The target is the archaeal DNA-directed RNA polymerase subunit Rpo6.

Target sequence: MHRTVVEKSKEGFEKPSKKISIGPPRLTKYEKARIVGARALQISMGAPILVKLPENIKDPVEIALYELEKGVLPITVRRKLPDGTYQDIPLKWLLEKSE

Starting nanobody, numbered sequentially along its chain: QVQLVETGGGLVQPGGSLRLSCTASGFSFSSSEMNWVRQAPGKGLEWLSGISGDGSDTYYADSVKGRFTISRDNAKNTLYLQMNSLQPDDTAVYFCAKEMVIIKSRPGSYPDPDYWGQGTQVTVSS

Computed backbone of the complex, before any changes:
Amino acid sequence: MHRTVVEKSKEGFEKPSKKISIGPPRLTKYEKARIVGARALQISMGAPILVKLPENIKDPVEIALYELEKGVLPITVRRKLPDGTYQDIPLKWLLEKSE
Amino acid sequence: QVQLVETGGGLVQPGGSLRLSCTASGFSFSSSEMNWVRQAPGKGLEWLSGISGDGSDTYYADSVKGRFTISRDNAKNTLYLQMNSLQPDDTAVYFCAKEMVIIKSRPGSYPDPDYWGQGTQVTVSS
């Protein structure tokens, strides 16, 4: 069994195994723009906001960016190579700011 | 109408250098993430490097970090890969590719045509 078995770590929960085989180990600017754009559209169509907003954030794009920065978006990023191979990567694996 | 044309491949000795070019047309090059990938004989595709549309962010696979440099000239719609310290294991067909990403927040995957060129052969042999 060469799978990543979920093991308790010293931090008390699973630490993501960095098995990113396609693309960099972080969110690219292009990916961020796509995520923010798609989420902003949902928000403008009335989707519930997933986080408490500061008083000065009202624009759907700003709201989506804030949600992304708070790590609350339930999104999977698919990175696909031209031959059709791909990797589905949970968004949280690509957010470097998990401090 | 996306077209990508790779040039600059060839035969080079181990330790040598080569610069690949990819000329793009049919889309807004300056707003598109671009990538280099390669396929060694008998193997699948390997992602090597990516660059943001304005060129401000670059990304590298560990296997090429420090040896390869990605860059772009948006005025010429051209993507580059400078390859230094080439070794026999770098022998492959090299392709440029436009955008590799699909965001799966909902059903209805967004249009995702595969855009890659014909490739350019790089052979590193003593």
């Amino acid at each position: 069994m060469h799978r990543t078995v979920v093991e308790k770590s010293k931090e008390g929960f699973e630490k993501p195994s960095k098995k990113i085989s396609i693309g960099p180990p972080r969110l690219t600017k292009y990916e961020k723009a796509r995520i923010v754009g798609a989420r902003a559209l949902q928000i403008s169509m009335g989707a519930p906001i997933l986080v408490k907003l500061p008083e000065n954030i009202k624009d759907p794009v700003e709201i989506a960016l804030y949600e992304l920065e708070k790590g609350v978006l339930p999104i999977t990023v698919r990175r696909k190579l031209p031959d059709g191979t791909y990797q589905d990567i949970p968004l949280k694996w690509l957010l470097e700011k998990s401090e | 109408q996306v077209q990508l044309v790779e040039t600059g491949g060839g035969l080079v000795q181990p330790g040598g250098s080569l610069r690949l070019s990819c000329t793009a047309s049919g889309f807004s090059f300056s707003s598109s993430e671009m990538n280099w990938v390669r396929q060694a004989p008998g193997k699948g595709l390997e992602w090597l490097s990516g660059i943001s549309g304005d060129g401000s962010d670059t990304y590298y696979a560990d296997s090429v970090k420090g040896r390869f440099t990605i860059s772009r000239d948006n005025a010429k719609n051209t993507l580059y890969l400078q390859m230094n310290s080439l070794q026999p294991d770098d022998t492959a067909v090299y392709f440029c590719a436009k955008e590799m990403v699909i965001i799966k927040s909902r059903p209805g995957s967004y249009p995702d045509p595969d855009y890659w060129g014909q490739g350019t052969q790089v052979t590193v042999s003593s």

All structures and outcomes here are computed predictions, not laboratory measurements.

## Variant 1: P107Y

The binder with P107Y is predicted to outbind its parent, the starting design, by a wide margin. Proline at this CDR3 position makes no lasting contact, whereas tyrosine lies against target Q42 and A47, plausibly covering surface that proline cannot reach. Other contacts shift too: binder K104 gains a salt bridge to target D88, while binder Y59 and E99 lose hydrogen bonds. This variant becomes the parent, the design on which the next swap is made.

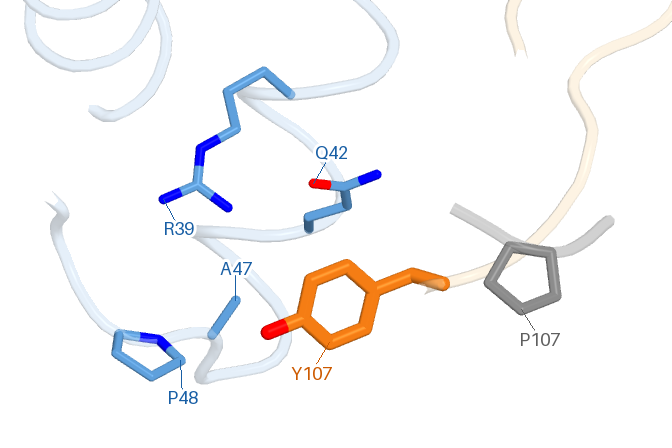
P107Y near target R39, Q42, A47 and P48, with the old binder overlaid on the new pose; old side chains are gray, new ones orange and target residues blue. These views use one predicted model apiece and draw its polar contacts as dashes; a bond that most other predictions lack is treated as absent in the text.

## Variant 2: S105T

Relative to the parent, S105T is likely beneficial for binding. Serine at this CDR3 position hydrogen bonds to target Q42. Threonine keeps that bond and also touches target I75, so its extra methyl group probably suits a site with both polar and nonpolar neighbors. Although binder D57 loses a salt bridge to target K29, the swap is carried forward.

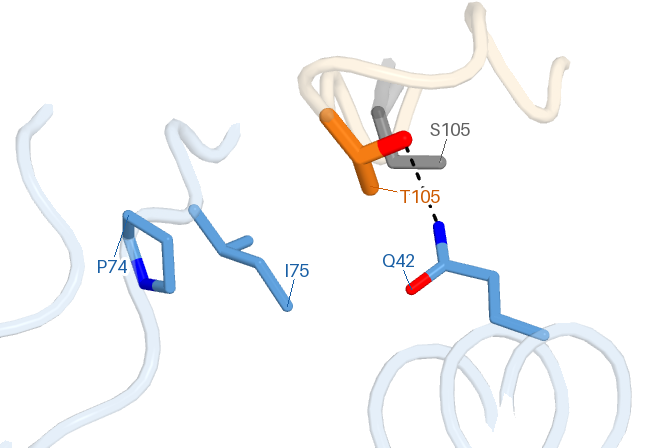
S105T beside target Q42, P74 and I75.

## Variant 3: V101E

Once V101E is introduced, the nanobody is predicted to become a far weaker binder. The CDR3 valine rests against target Y30 and E31, and its backbone hydrogen bonds to target R34. The glutamate variant cannot be placed reliably, so its contacts are unknown. A reasonable inference is that this site tolerates a polar group poorly, especially a negative one beside E31. Valine stays.

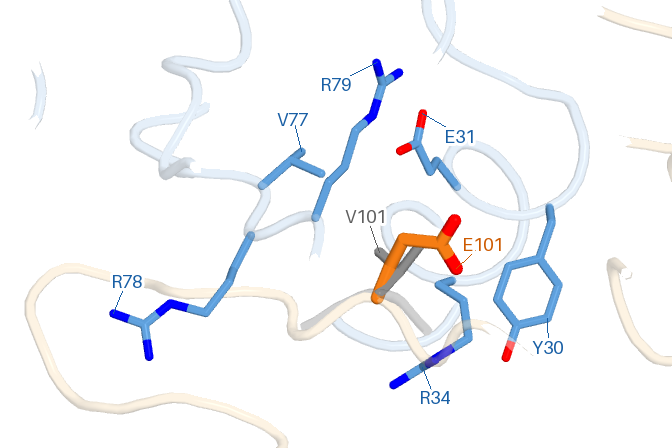
V101E among target Y30, E31, R34 and V77 to R79.

## Variant 4: M100D

Under M100D, predicted binding is essentially unaffected. Methionine in CDR3 lies against target K80 and pairs with it through a backbone hydrogen bond. Aspartate still touches K80 but loses the bond. Attraction between the acid and the lysine may compensate, although no salt bridge appears. The parent is retained.

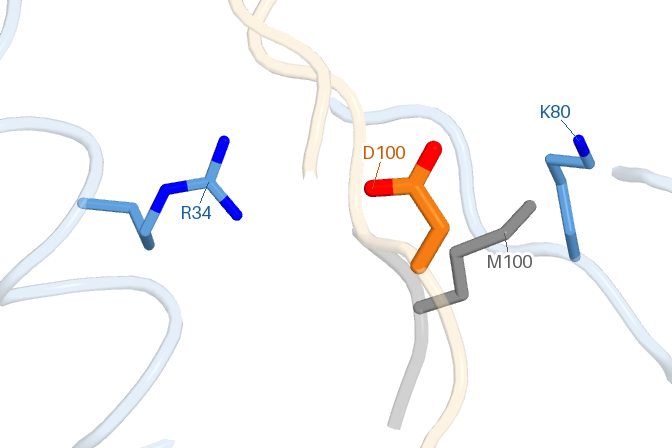
M100D with target R34 and K80.

## Variant 5: Y107M

The binder with Y107M is predicted to underperform the parent. Methionine still reaches target Q42 but gives up the tyrosine's contact with A47. Elsewhere, binder M100 and D112 lose packing against target K80 and Y30, respectively. A broad, rigid ring seems to cover this patch better than a flexible chain, and tyrosine stays.

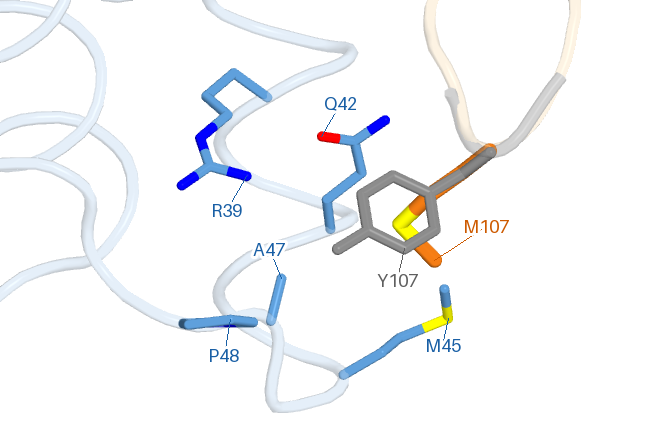
Y107M near target R39, Q42, M45, A47 and P48.

## Variant 6: Y59F and Y110F

Together, Y59F and Y110F are likely detrimental to binding. Each swap removes a hydroxyl and leaves the ring. In CDR2, F59 still sits against target P24, R26 and T28. In CDR3, F110 keeps its contact with target A38 and its backbone bond to R34, but loses the hydrogen bond to Q42. That loss is the most obvious suspect, though the paired swaps cannot be separated. Neither is kept.

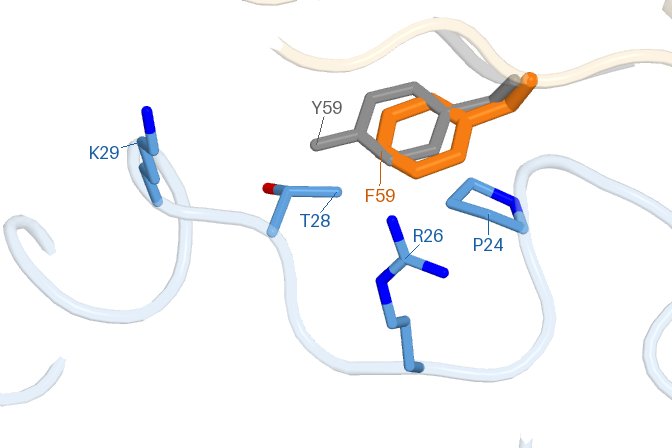
Y59F beside target P24, R26, T28 and K29.

## Variant 7: I102Y

With I102Y in place, the nanobody is expected to bind more weakly. Both residues at this CDR3 position touch target R78 and pair with its backbone, but only isoleucine also contacts target K80. Side chains branched at the beta carbon favor an extended backbone, which may help isoleucine lie along this target strand. The swap is dropped.

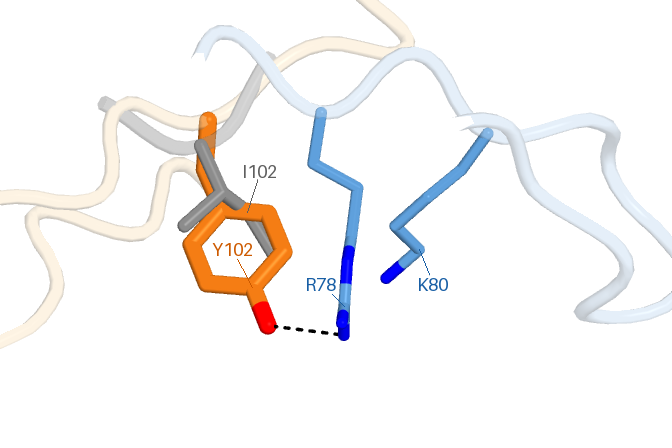
I102Y alongside target R78 and K80.

## Variant 8: S56K

Under S56K, modelled binding is about the same. The CDR2 serine hydrogen bonds to target K29, whereas lysine only grazes it. Meanwhile, binder D57 forms a salt bridge to K29, which may offset the missing bond and the added positive charge. The parent keeps serine.

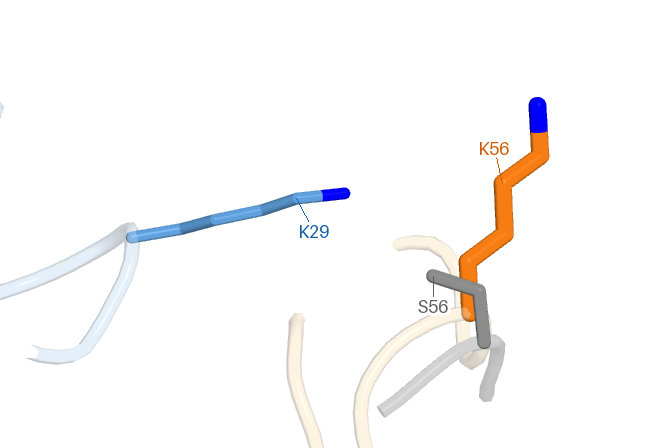
S56K next to target K29.

## Variant 9: R106P and P111Q

The binder with R106P and P111Q, both in CDR3, is predicted to outbind the parent. R106 has no consistent partner, while P106 settles against target P74. P111 makes a backbone hydrogen bond to target R34, which Q111 merely brushes.

Elsewhere, binder S52 gains contact with target K29, but binder V101 and Y110 lose backbone bonds to R34 in this structure. These mixed changes do not clearly explain the gain; moving a proline may alter the loop's preferred shape. Both swaps enter the parent.

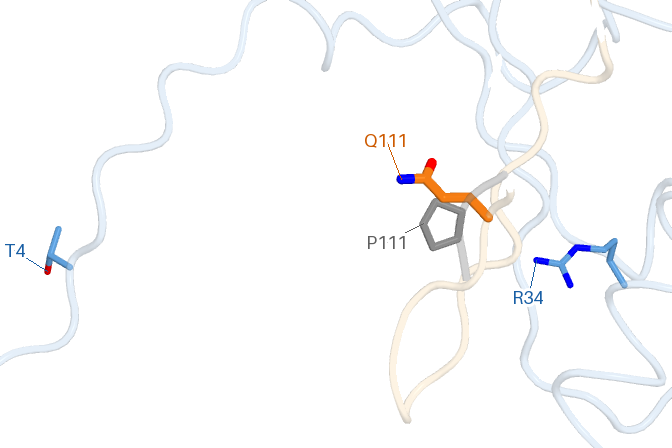
P111Q with target T4 and R34.

## Variant 10: E99L

Relative to the parent, E99L is likely to help binding. Glutamate at the base of CDR3 leans on target Y30, whereas leucine meets target L81 and P82, a nonpolar patch that should suit a hydrocarbon side chain. The neighbors adjust as well: binder I103 gains contact with target I75, and binder D112 with target Y30 and R34. These gains apparently outweigh the losses, which include the salt bridge from binder D114 to target K80. Leucine is carried forward.

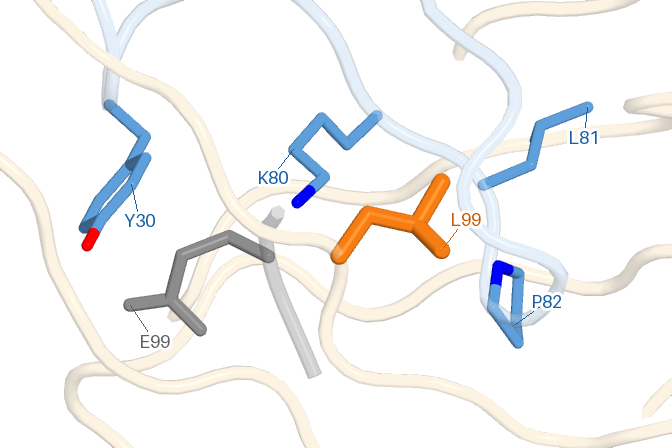
E99L among target Y30, K80, L81 and P82.

## Variant 11: S31I

Once S31I is introduced, the nanobody is predicted to bind neither more tightly nor more weakly. The CDR1 serine only skims target Y30, and isoleucine finds no stable contact. Added nonpolar bulk presumably earns nothing without a surface to cover, and the swap is left out.

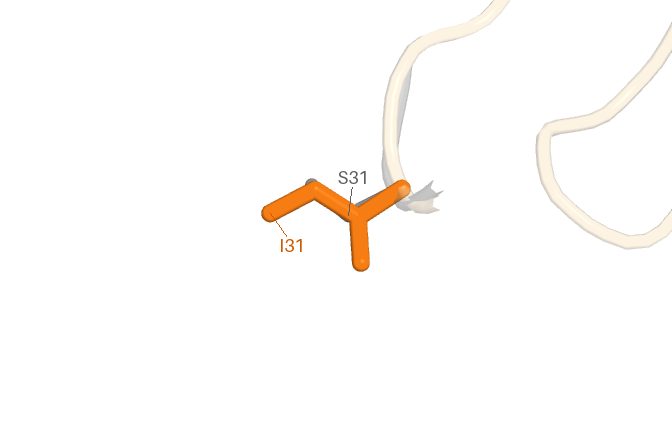
S31I, with no target residue close enough to draw.

## Variant 12: D112E

Under D112E, computed binding hardly changes. The CDR3 aspartate touches target Y30 and R34, with a hydrogen bond to the first and a salt bridge to the second. The longer glutamate retains the hydrogen bond and the R34 contact but loses the rest, suggesting that the salt bridge is dispensable here. Aspartate remains.

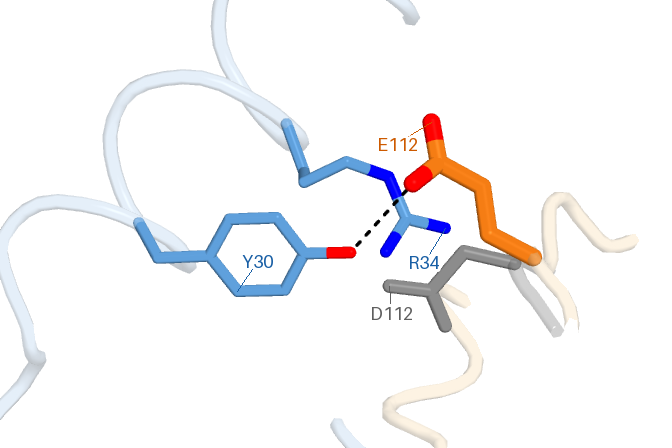
D112E beside target Y30 and R34.

## Variant 13: L99D and D112T

The binder with L99D and D112T is expected to fall short of the parent. D99 leaves the leucine's patch at target L81 and P82 and hydrogen bonds to Y30. T112 makes only glancing contact with target Y30 and R34, forfeiting the aspartate's hydrogen bond and salt bridge. Either swap could be responsible, and the returning salt bridge from binder D114 to target K80 seems insufficient compensation. Both are discarded.

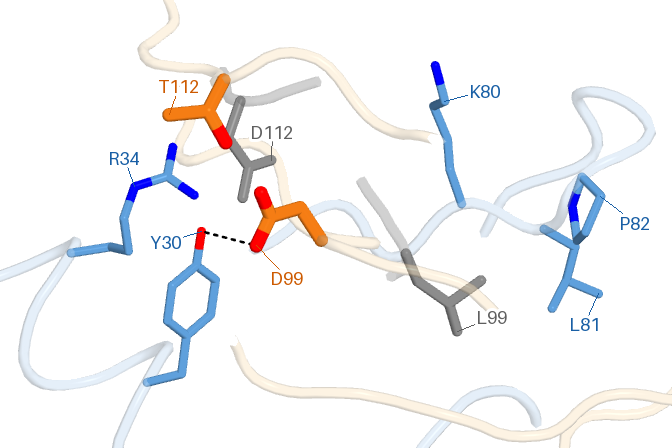
L99D and D112T with target Y30, R34, K80, L81 and P82.

## Variant 14: I102V

I102V is likely neutral for binding. Valine preserves both the contact with target R78 and the backbone pairing. Taken with the tyrosine variant, this suggests that a compact, branched shape matters more here than isoleucine's extra carbon. The parent is unchanged.

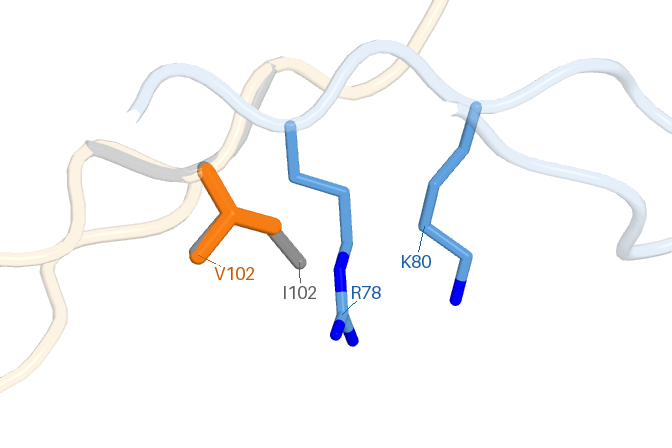
I102V alongside target R78 and K80.

## Variant 15: P106R

Once P106R restores the original arginine, predicted binding is neither tighter nor weaker. The contact with target P74 disappears and arginine finds no replacement, so that contact seems to contribute little. This points toward P111Q as the useful swap in variant 9, though the parent has since acquired L99, which makes the comparison indirect. Proline stays.

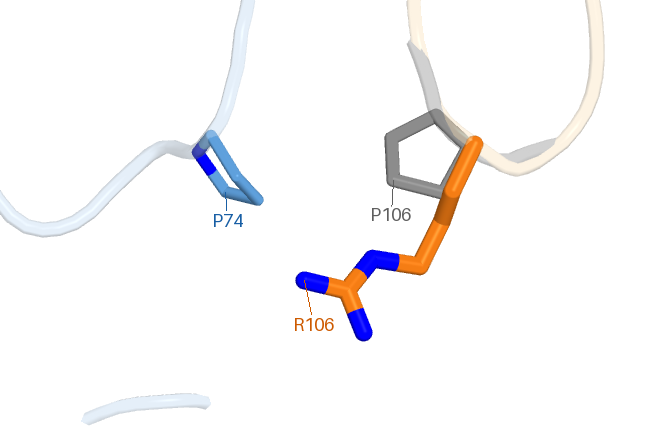
P106R near target P74.

## Variant 16: S31T

Under S31T, binding is predicted to be largely unaffected. Threonine, like serine, scarcely reaches target Y30. As with isoleucine, the likely reason is that binder position 31 lies at the fringe of the interface. Serine is retained.

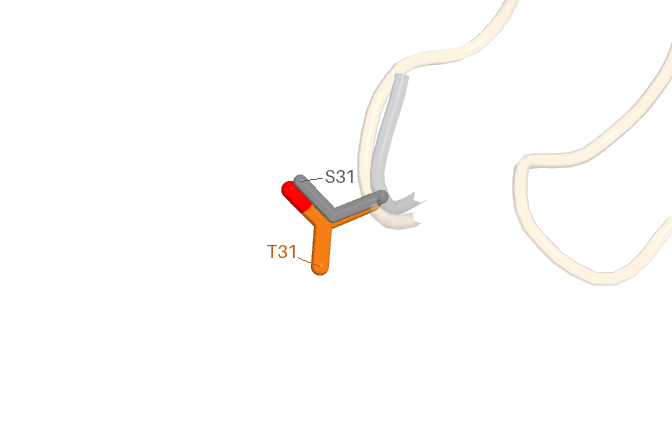
S31T, with no target residue near enough to show.

## Variant 17: I103W

The binder with I103W is predicted to underperform the parent by a large margin. The CDR3 isoleucine nestles among target R34, I35 and I75. Tryptophan keeps the first two but trades I75 for A38, and the adjacent binder K104 loses its packing against target T76 and its salt bridge to D88. The indole is probably too large for the site and disturbs the neighboring strand. Isoleucine stays.

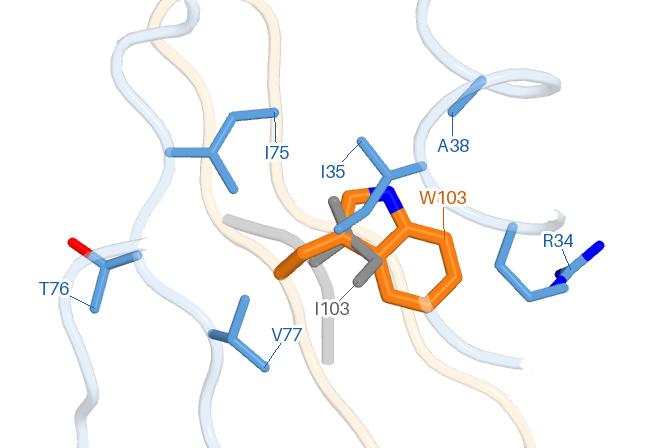
I103W among target R34, I35, A38 and I75 to V77.

## Variant 18: V101Q

Relative to the parent, V101Q is likely detrimental to binding. Like valine, glutamine touches target Y30 and E31 and makes a backbone bond to R34, so these contacts do not explain the decline. Burying a longer, polar side chain may be costly, which would also fit the larger penalty for charged glutamate. The swap is not kept.

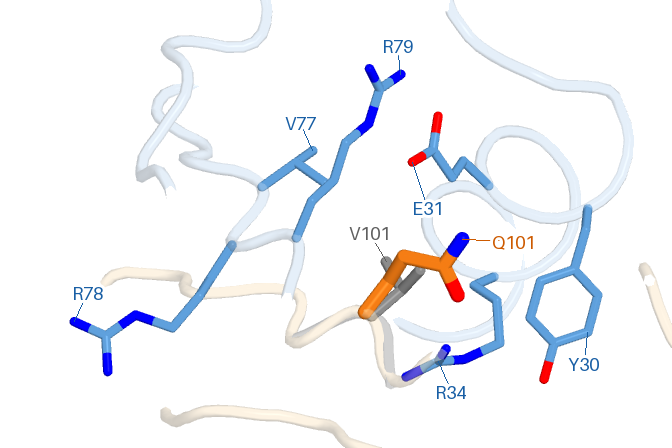
V101Q among target Y30, E31, R34 and V77 to R79.

## Variant 19: Y59N and Y110F

Once Y59N and Y110F are introduced, the nanobody is expected to be a weaker binder. N59 keeps contact with target P24 and hydrogen bonds to R26, but lacks the ring's packing against R26 and T28. F110 still touches target A38 while losing its bonds to Q42 and R34. Y110F is common to this variant and variant 6, which casts suspicion on it, but it is never tested alone. Both tyrosines stay.

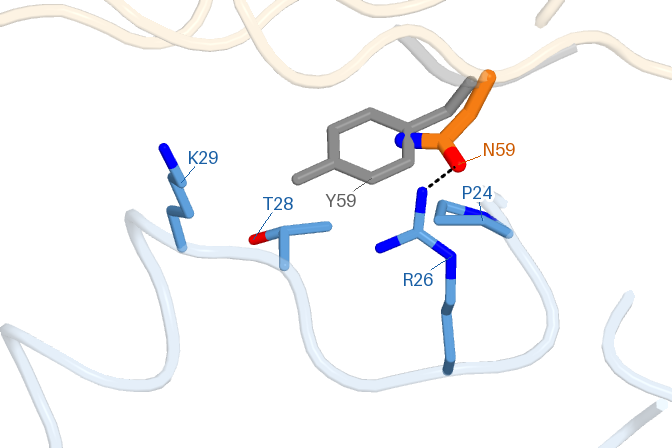
Y59N beside target P24, R26, T28 and K29.

## What the predictions favor

The best design overall is variant 10, which carries E99L, S105T, R106P, P107Y and P111Q and is predicted to bind far better than the starting nanobody.

Final sequence: QVQLVETGGGLVQPGGSLRLSCTASGFSFSSSEMNWVRQAPGKGLEWLSGISGDGSDTYYADSVKGRFTISRDNAKNTLYLQMNSLQPDDTAVYFCAKLMVIIKTPYGSYQDPDYWGQGTQVTVSS

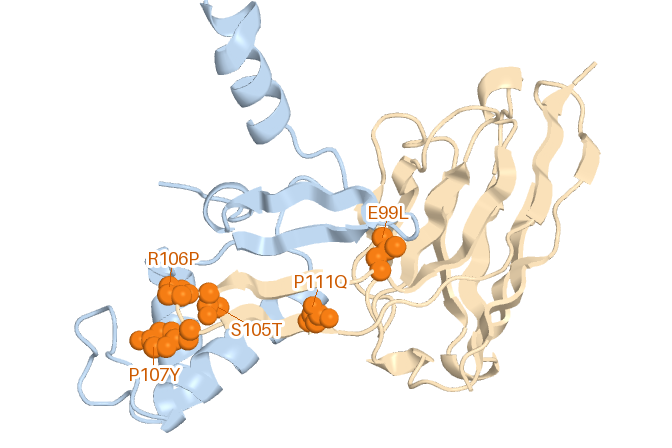
The final complex, with the target pale blue, the binder pale orange and side chains that differ from the start as orange spheres.

The predictions favor a CDR3 that runs along a target strand, with the backbones of binder residues 100, 102 and 104 paired to target K80, R78 and T76. Between them, binder positions 101 and 103 face a target helix and do best with compact nonpolar side chains, here valine and isoleucine. Position 102 accepts isoleucine or valine.

Around this core, the preferred binder residues are leucine at 99 for target L81 and P82, threonine at 105 for Q42 and I75, and tyrosine at 107 for Q42 and A47. Support for tyrosines at 59 and 110, glutamine at 111 and an acid at 112 is less direct, because it rests on paired swaps. Binder E33, L45, W47 and W116 also contact the target, but their preferences are untested.

Binder positions 31, 56, 100 and 106 tolerate the alternatives tried. The predictions disfavor tyrosine at 102, methionine at 107 and glutamine at 101, and weigh most heavily against a negative charge at 101 or a bulky ring at 103.